The target is RlmB from Micrococcales, an enzyme that methylates the ribose of a guanosine in 23S ribosomal RNA. The site is a mostly helical surface bordered by loops, with hydrophobic side chains lying among charged ones.

Target sequence: MPELTITSPSNPRLKHVNALRRRRERDNSGLTLIDGFEELSLAIHAGVHPRTLFWCPELMAPEATSIVSDARATGAETIRLSRNAFEKIAYREGPDGVLAIVPGLHRNLTDLHPTNTTFTLIAQAVEKPGNLGAMLRTCDAAGVDAFIAADPVTDWGNPNLIRSSKGTVFSVPVAADPTEATLEWITENNIALIATTPDTDTLHTDIDYTGPIAIAVGTEKTGLDQRMLAAATHRVRIPMHGHANSLNVSTSAAIVIYEAVRQRAATH

The binder is a nanobody of 116 residues, which starts as: QLQLVESGGGLVQAGGSLRLSCTASGSVDLWGWFRQGPGKEREFVAYIIVEVGYTYYADSVKGRFTISRDNAKNTLYLQMNSLKSEDTAVYYCAAARASRDWRFVWGKGTRVTVSS

Co-folded model of the target and the binder:
Amino acid sequence: MPELTITSPSNPRLKHVNALRRRRERDNSGLTLIDGFEELSLAIHAGVHPRTLFWCPELMAPEATSIVSDARATGAETIRLSRNAFEKIAYREGPDGVLAIVPGLHRNLTDLHPTNTTFTLIAQAVEKPGNLGAMLRTCDAAGVDAFIAADPVTDWGNPNLIRSSKGTVFSVPVAADPTEATLEWITENNIALIATTPDTDTLHTDIDYTGPIAIAVGTEKTGLDQRMLAAATHRVRIPMHGHANSLNVSTSAAIVIYEAVRQRAATH
Amino acid sequence: QLQLVESGGGLVQAGGSLRLSCTASGSVDLWGWFRQGPGKEREFVAYIIVEVGYTYYADSVKGRFTISRDNAKNTLYLQMNSLKSEDTAVYYCAAARASRDWRFVWGKGTRVTVSS
Repeated sequence: MPELTITSPSNPRLKHVNALRRRRERDNSGLTLIDGFEELSLAIHAGVHPRTLFWCPELMAPEATSIVSDARATGAETIRLSRNAFEKIAYREGPDGVLAIVPGLHRNLTDLHPTNTTFTLIAQAVEKPGNLGAMLRTCDAAGVDAFIAADPVTDWGNPNLIRSSKGTVFSVPVAADPTEATLEWITENNIALIATTPDTDTLHTDIDYTGPIAIAVGTEKTGLDQRMLAAATHRVRIPMHGHANSLNVSTSAAIVIYEAVRQRAATH
Repeated sequence: QLQLVESGGGLVQAGGSLRLSCTASGSVDLWGWFRQGPGKEREFVAYIIVEVGYTYYADSVKGRFTISRDNAKNTLYLQMNSLKSEDTAVYYCAAARASRDWRFVWGKGTRVTVSS
């Protein structure tokens, strides 16, 4: 079948793309957006089958054009866009000419497969897609093997989250579930829960990270709630020397994650 | 394969200063110094988390040692001030890079001897 080409920014097919920026439309359709070559490439390598690929040769690097054939091989419809049409649906600064409609990310705790070396991050009630995206990049870099959003405010399929993660949401096993279910999962799998809080004398370096662990971070405003704190095997604090009374949540997660990496690396 | 090359060790009098260097052949995510004194186990000295610039020091060196990086030269430094005889050790550079394998790559070490 011949490939559709769209040159008009007012074409109705582009209206559907823009609708998927809203969570209600993603939830109703079971679809989301990926804006970017790198992000879509990771998704396809992780076994995602795009529904529709919009591509704009005017914006694409020549070496990126293989993604069009890759998407077709998964069964995707491919639609060629003029620059003006593509810019109507692009939501990132500096679009690279690749945007896809893909199945939504509906992942929960039953999709995770913990082991006796499990290394997990839990973020409770974190609101900002940018913070979850940054923590995903840290998880990917550090070899965290599960990232659980407990009582999440945003969804794993949020296009801004996918973008800020650089597509690592497709390479790091993720789950979204209530806090109670997350704590049950921790108990069932004999995982040590390490809760971050300023309200303890135990430093983040004072405990043993070398067994199966889950590191929990909360919101910057309220931290972890009492359910998480009461269930913790250890409560740990990052020492602060400046005039600021807290760190950004993604920075806090990185510090504790890399202390765990330091300890785990040292046992080899 | 990532390689680490240390330099800057030597003999120094107590109260003196020395700067150690470690050059990496590739990118690293967690980078630091360990040391092994005579008849002792290898112990942590300091590390830096490259992504966020966070530094952390063992209590025994806090306030006397400073870890830093030169990104252009891909080189890690350990500035050691107010040296004590108990700082005598072989100092090892260690790094972990972005992977799901938590194994440190180790340098061969550089000897620091602090005399009274």

Residues are numbered sequentially along each chain, not by an antibody scheme. All structures and changes in binding here come from computation, not experiment. Each round makes substitutions in the parent sequence, meaning the best design so far.

## Round 1: Glu51

Changing the binder's glutamate 51 to glutamine leaves the modelled interface about the same. Both side chains form a hydrogen bond with Thr138, on a target helix, which suggests that the negative charge is dispensable here. With nothing gained, the parent sequence keeps glutamate.

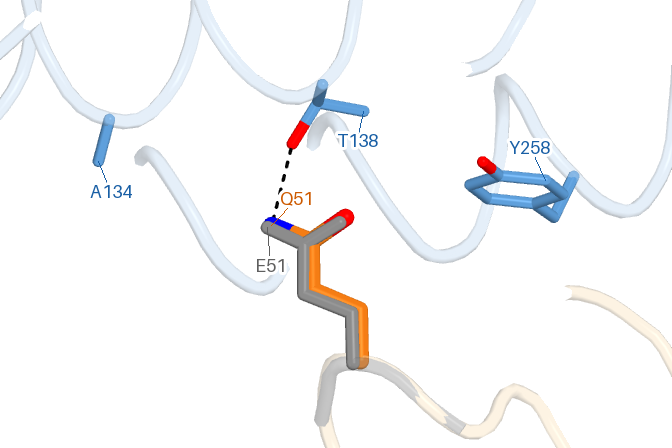
Glutamate 51 (gray) to glutamine (orange), with the target's Ala134, Thr138 and Tyr258 in blue. Throughout, dashed lines are the polar contacts of just the one model drawn; only those that persist from model to model count as bonds in the text.

## Round 2: Glu51

When glutamate 51 goes to threonine, the modelled interface deteriorates sharply. The binder can no longer be placed reliably on the target. Threonine is polar too, but may be too short to reach the target's Thr138 as glutamate and glutamine do.

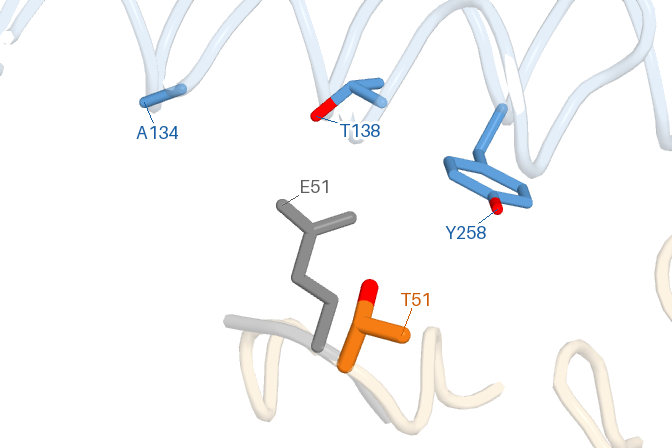
Glutamate 51 to threonine, beside target residues Ala134, Thr138 and Tyr258.

## Round 3: Ile49

The substitution of isoleucine 49 to methionine makes the modelled interface deteriorate greatly. Isoleucine rests against the target's helical residues Ile255 and Tyr258, whereas the variant has no dependable binding position. Both side chains are hydrophobic, so isoleucine's compact, branched shape probably matters.

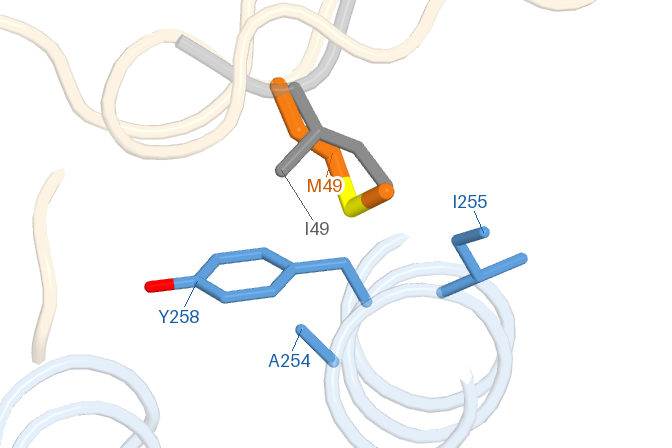
Isoleucine 49 to methionine, with the target's Ala254, Ile255 and Tyr258.

## Round 4: Asp29 and Arg100

This round changes aspartate 29 to tryptophan and arginine 100 to methionine, and the modelled interface deteriorates severely. In the parent sequence, Asp29 lies against the target's Tyr258, while Arg100 touches Gly143 and hydrogen-bonds to the backbone of Val144 in a target loop. Methionine's side chain cannot donate that bond, and tryptophan adds considerable bulk. The variant's placement is uncertain, and either substitution could be responsible.

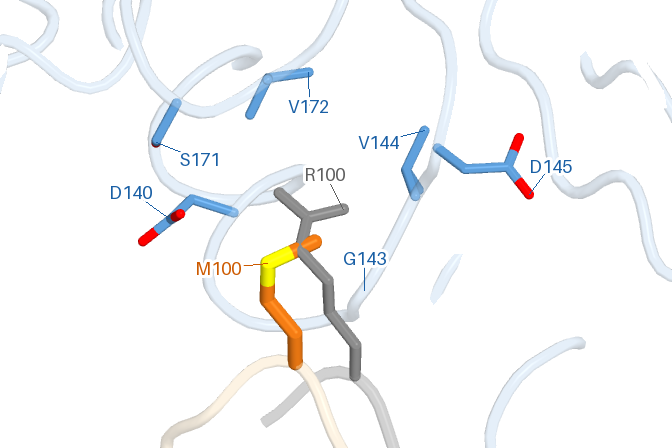
Arginine 100 to methionine, near the target's Gly143, Val144 and Asp145.

## Round 5: Tyr54 and Arg100

Taking tyrosine 54 to valine and arginine 100 to alanine causes a large deterioration of the modelled interface. No trustworthy arrangement of the complex emerges. Valine may fall short of Tyr54's contacts with the target's Ile238 and Ile255, and alanine cannot replace arginine's hydrogen bond, but the two effects cannot be separated.

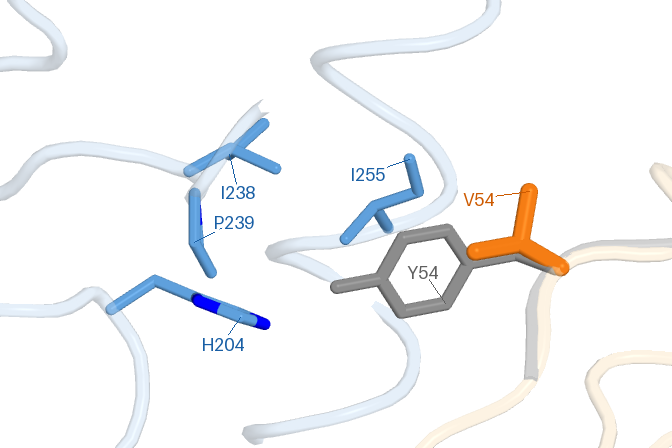
Tyrosine 54 to valine, overlaid on the parent's pose, with target residues His204, Ile238 and Ile255.

## Round 6: Tyr56

With the change of tyrosine 56 to serine, the modelled interface improves. Tyrosine sits against the target's loop residues His204 and Thr205 and hydrogen-bonds to the latter; serine only grazes Thr205. Meanwhile, the binder's Tyr54 gains contact with His204, so the smaller residue may make room for its neighbour. Ser56 enters the parent sequence.

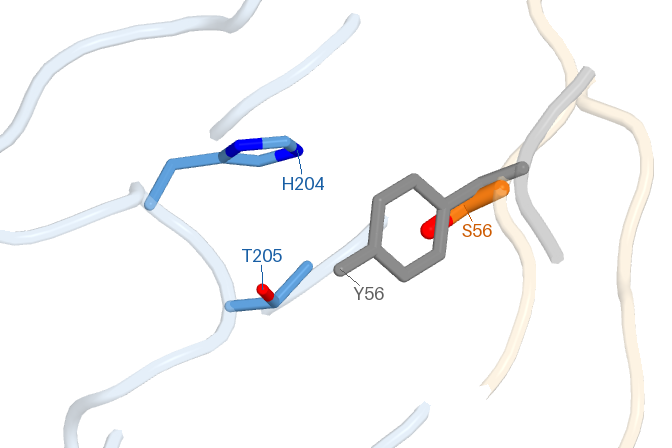
Tyrosine 56 to serine, beside the target's His204 and Thr205.

## Round 7: Ile49

The modelled interface deteriorates sharply on changing isoleucine 49 to tryptophan. The binder has no convincing placement, perhaps because the large ring cannot fit where isoleucine meets the target's Ile255 and Tyr258. As with methionine, hydrophobicity alone seems insufficient.

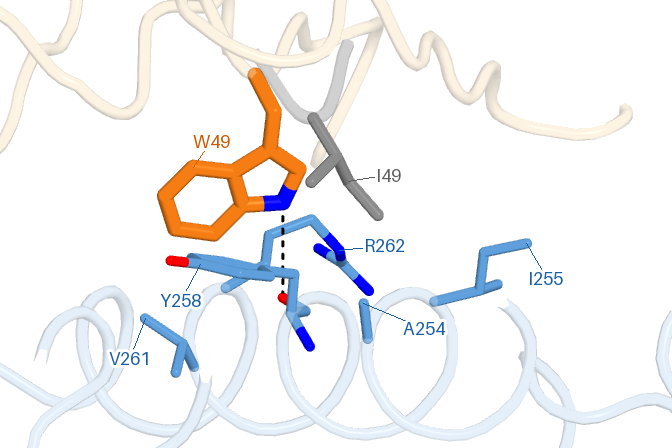
Isoleucine 49 to tryptophan, with target residues including Ile255, Tyr258 and Arg262.

## Round 8: Tyr54

Next comes tyrosine 54 to arginine, and the modelled interface deteriorates greatly. Tyrosine spans the target's His204, Ile238 and Ile255, while the arginine variant yields no reliable complex. A flexible, charged side chain is probably a poor partner for this largely nonpolar patch.

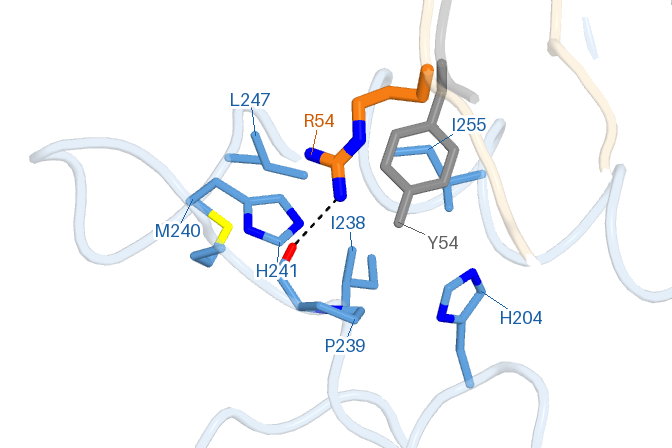
Tyrosine 54 to arginine, among target residues including His204, Ile238 and Ile255.

## Round 9: Ala96

Changing alanine 96 to valine improves the modelled interface. Alanine makes no consistent contact with the target, but valine reaches its helical residue Val261. The extra methyl groups plausibly fill a small hydrophobic gap, and Val96 is carried forward.

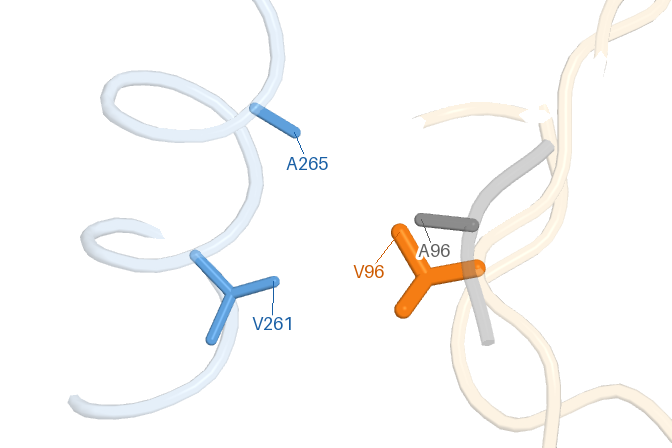
Alanine 96 to valine, with the target's Val261 and Ala265.

## Round 10: Ser99 and Trp102

Two substitutions come together, serine 99 to arginine and tryptophan 102 to lysine, and the modelled interface improves. Serine only brushes the target's Ala141 and Ala142, whereas arginine lies against its Asp140 and forms a salt bridge. Tryptophan rests on the target's Arg264, Ala265 and His268, which lysine scarcely reaches. The new charge pair is a tempting explanation, but neither substitution is tested alone. Both join the parent sequence.

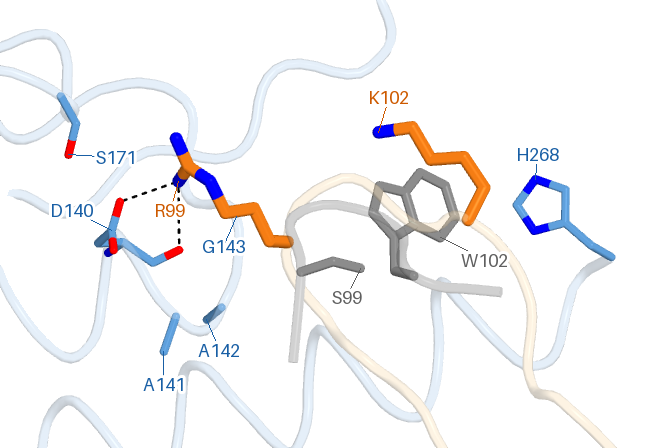
Serine 99 to arginine and tryptophan 102 to lysine, with the old binder overlaid on the new pose, near the target's Asp140, Ala141, Ala142 and His268.

## Round 11: Tyr47

After the substitution of tyrosine 47 to methionine, the modelled interface deteriorates. Tyrosine contacts the target's Glu259 and Arg262 and hydrogen-bonds to the glutamate. Methionine retains only the Arg262 contact, so the likely cost is losing the ring and hydroxyl that engage Glu259.

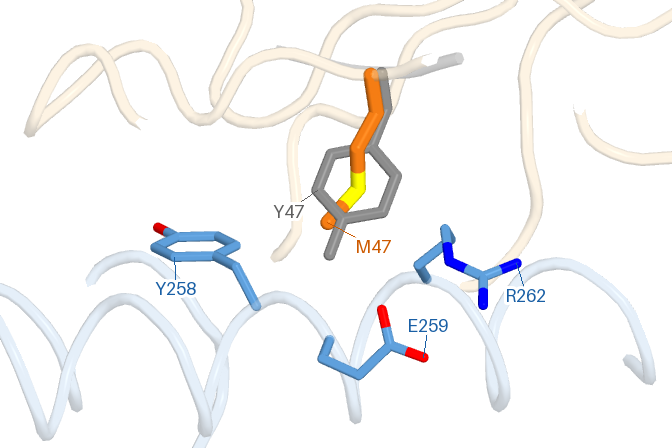
Tyrosine 47 to methionine, beside target residues Tyr258, Glu259 and Arg262.

## Round 12: Asp29

Changing aspartate 29 to tyrosine makes the modelled interface deteriorate severely. Yet tyrosine keeps the contact with the target's Tyr258 and adds one with Ala141. The binder's Lys102 also gains contact with the target's Gly143 and a salt bridge to Asp145. These contacts do not explain the result: touching more of the target need not make a better design.

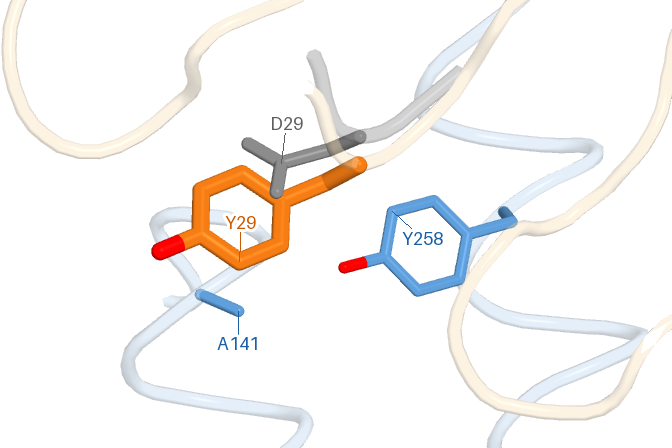
Aspartate 29 to tyrosine, with the target's Ala141 and Tyr258.

## Round 13: Leu30 and Phe104

Leucine 30 to phenylalanine is paired with phenylalanine 104 to tyrosine, and the modelled interface deteriorates. Position 30 keeps the target's Tyr258 and Arg262 but loses Val261. Position 104 keeps the target's Ala265 and gives up Arg262 and Ala266, instead touching Val261 and hydrogen-bonding to its backbone.

Farther away, the binder's Glu51 loses its bond to Thr138, and its Tyr54 trades contact with Ile238 for a hydrogen bond to His204. The added bulk may shift the whole binder, though neither substitution can be singled out.

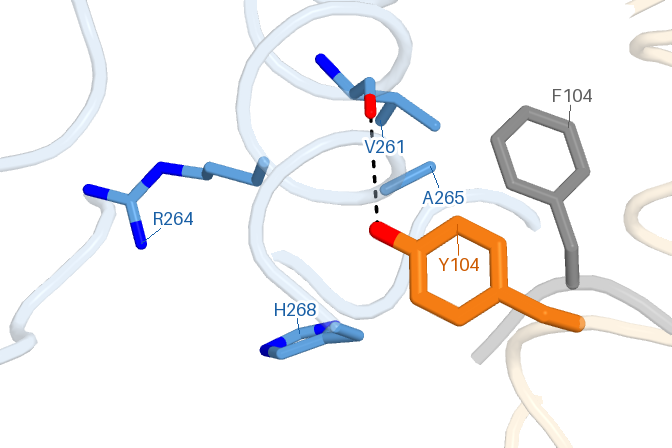
Phenylalanine 104 to tyrosine, with the old binder overlaid on the new pose, near the target's Val261, Arg264, Ala265 and His268.

## Round 14: Tyr54

On going from tyrosine 54 to isoleucine, the modelled interface deteriorates. Isoleucine still meets the target's Ile255 but misses His204 and Ile238, and the binder's Val52 loses contact with the target's Thr251. The patch appears to need the reach of the aromatic ring.

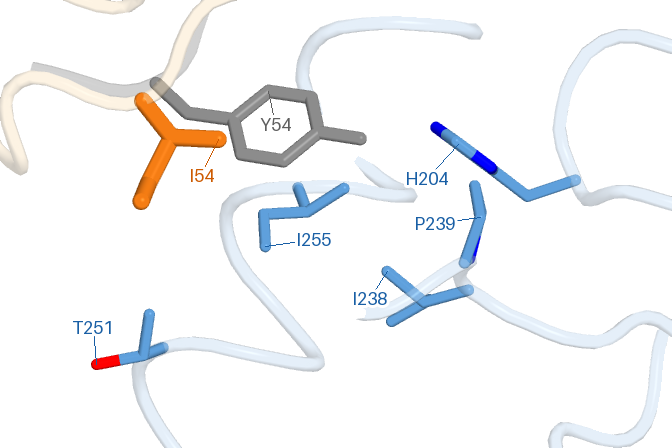
Tyrosine 54 to isoleucine, with target residues His204, Ile238, Thr251 and Ile255.

## What the predictions favor

The best design is the parent sequence from round 10, carrying Ser56, Val96, Arg99 and Lys102. Its modelled interface is greatly improved over the starting one.

Final sequence: QLQLVESGGGLVQAGGSLRLSCTASGSVDLWGWFRQGPGKEREFVAYIIVEVGYTSYADSVKGRFTISRDNAKNTLYLQMNSLKSEDTAVYYCAAVRARRDKRFVWGKGTRVTVSS

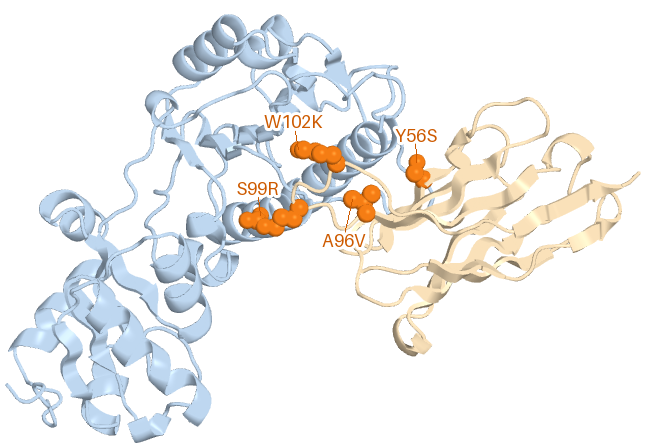
The final complex, with the target pale blue, the binder pale orange and the side chains that differ from the start as orange spheres.

The predictions favor a closely fitted hydrophobic face against the target helix that runs through Thr251 to Ala266. The binder supplies aliphatic side chains at Leu30, Ile49, Val52 and Val96, and aromatic ones at Phe34, Phe44 and Phe104. Its Tyr54 links that helix to neighbouring loops, with serine preferred to tyrosine at nearby position 56.

Around this core, the favored polar pairings join the binder's Tyr47 to the target's Glu259, and its glutamate or glutamine at 51 to Thr138. The binder's Arg99 adds a salt bridge to Asp140, though its benefit is seen only together with Lys102.

In the binder, the predictions argue against methionine or tryptophan at 49, threonine at 51, shorter or charged replacements for Tyr54, large aromatic residues at 29, and enlarging 30 and 104 together.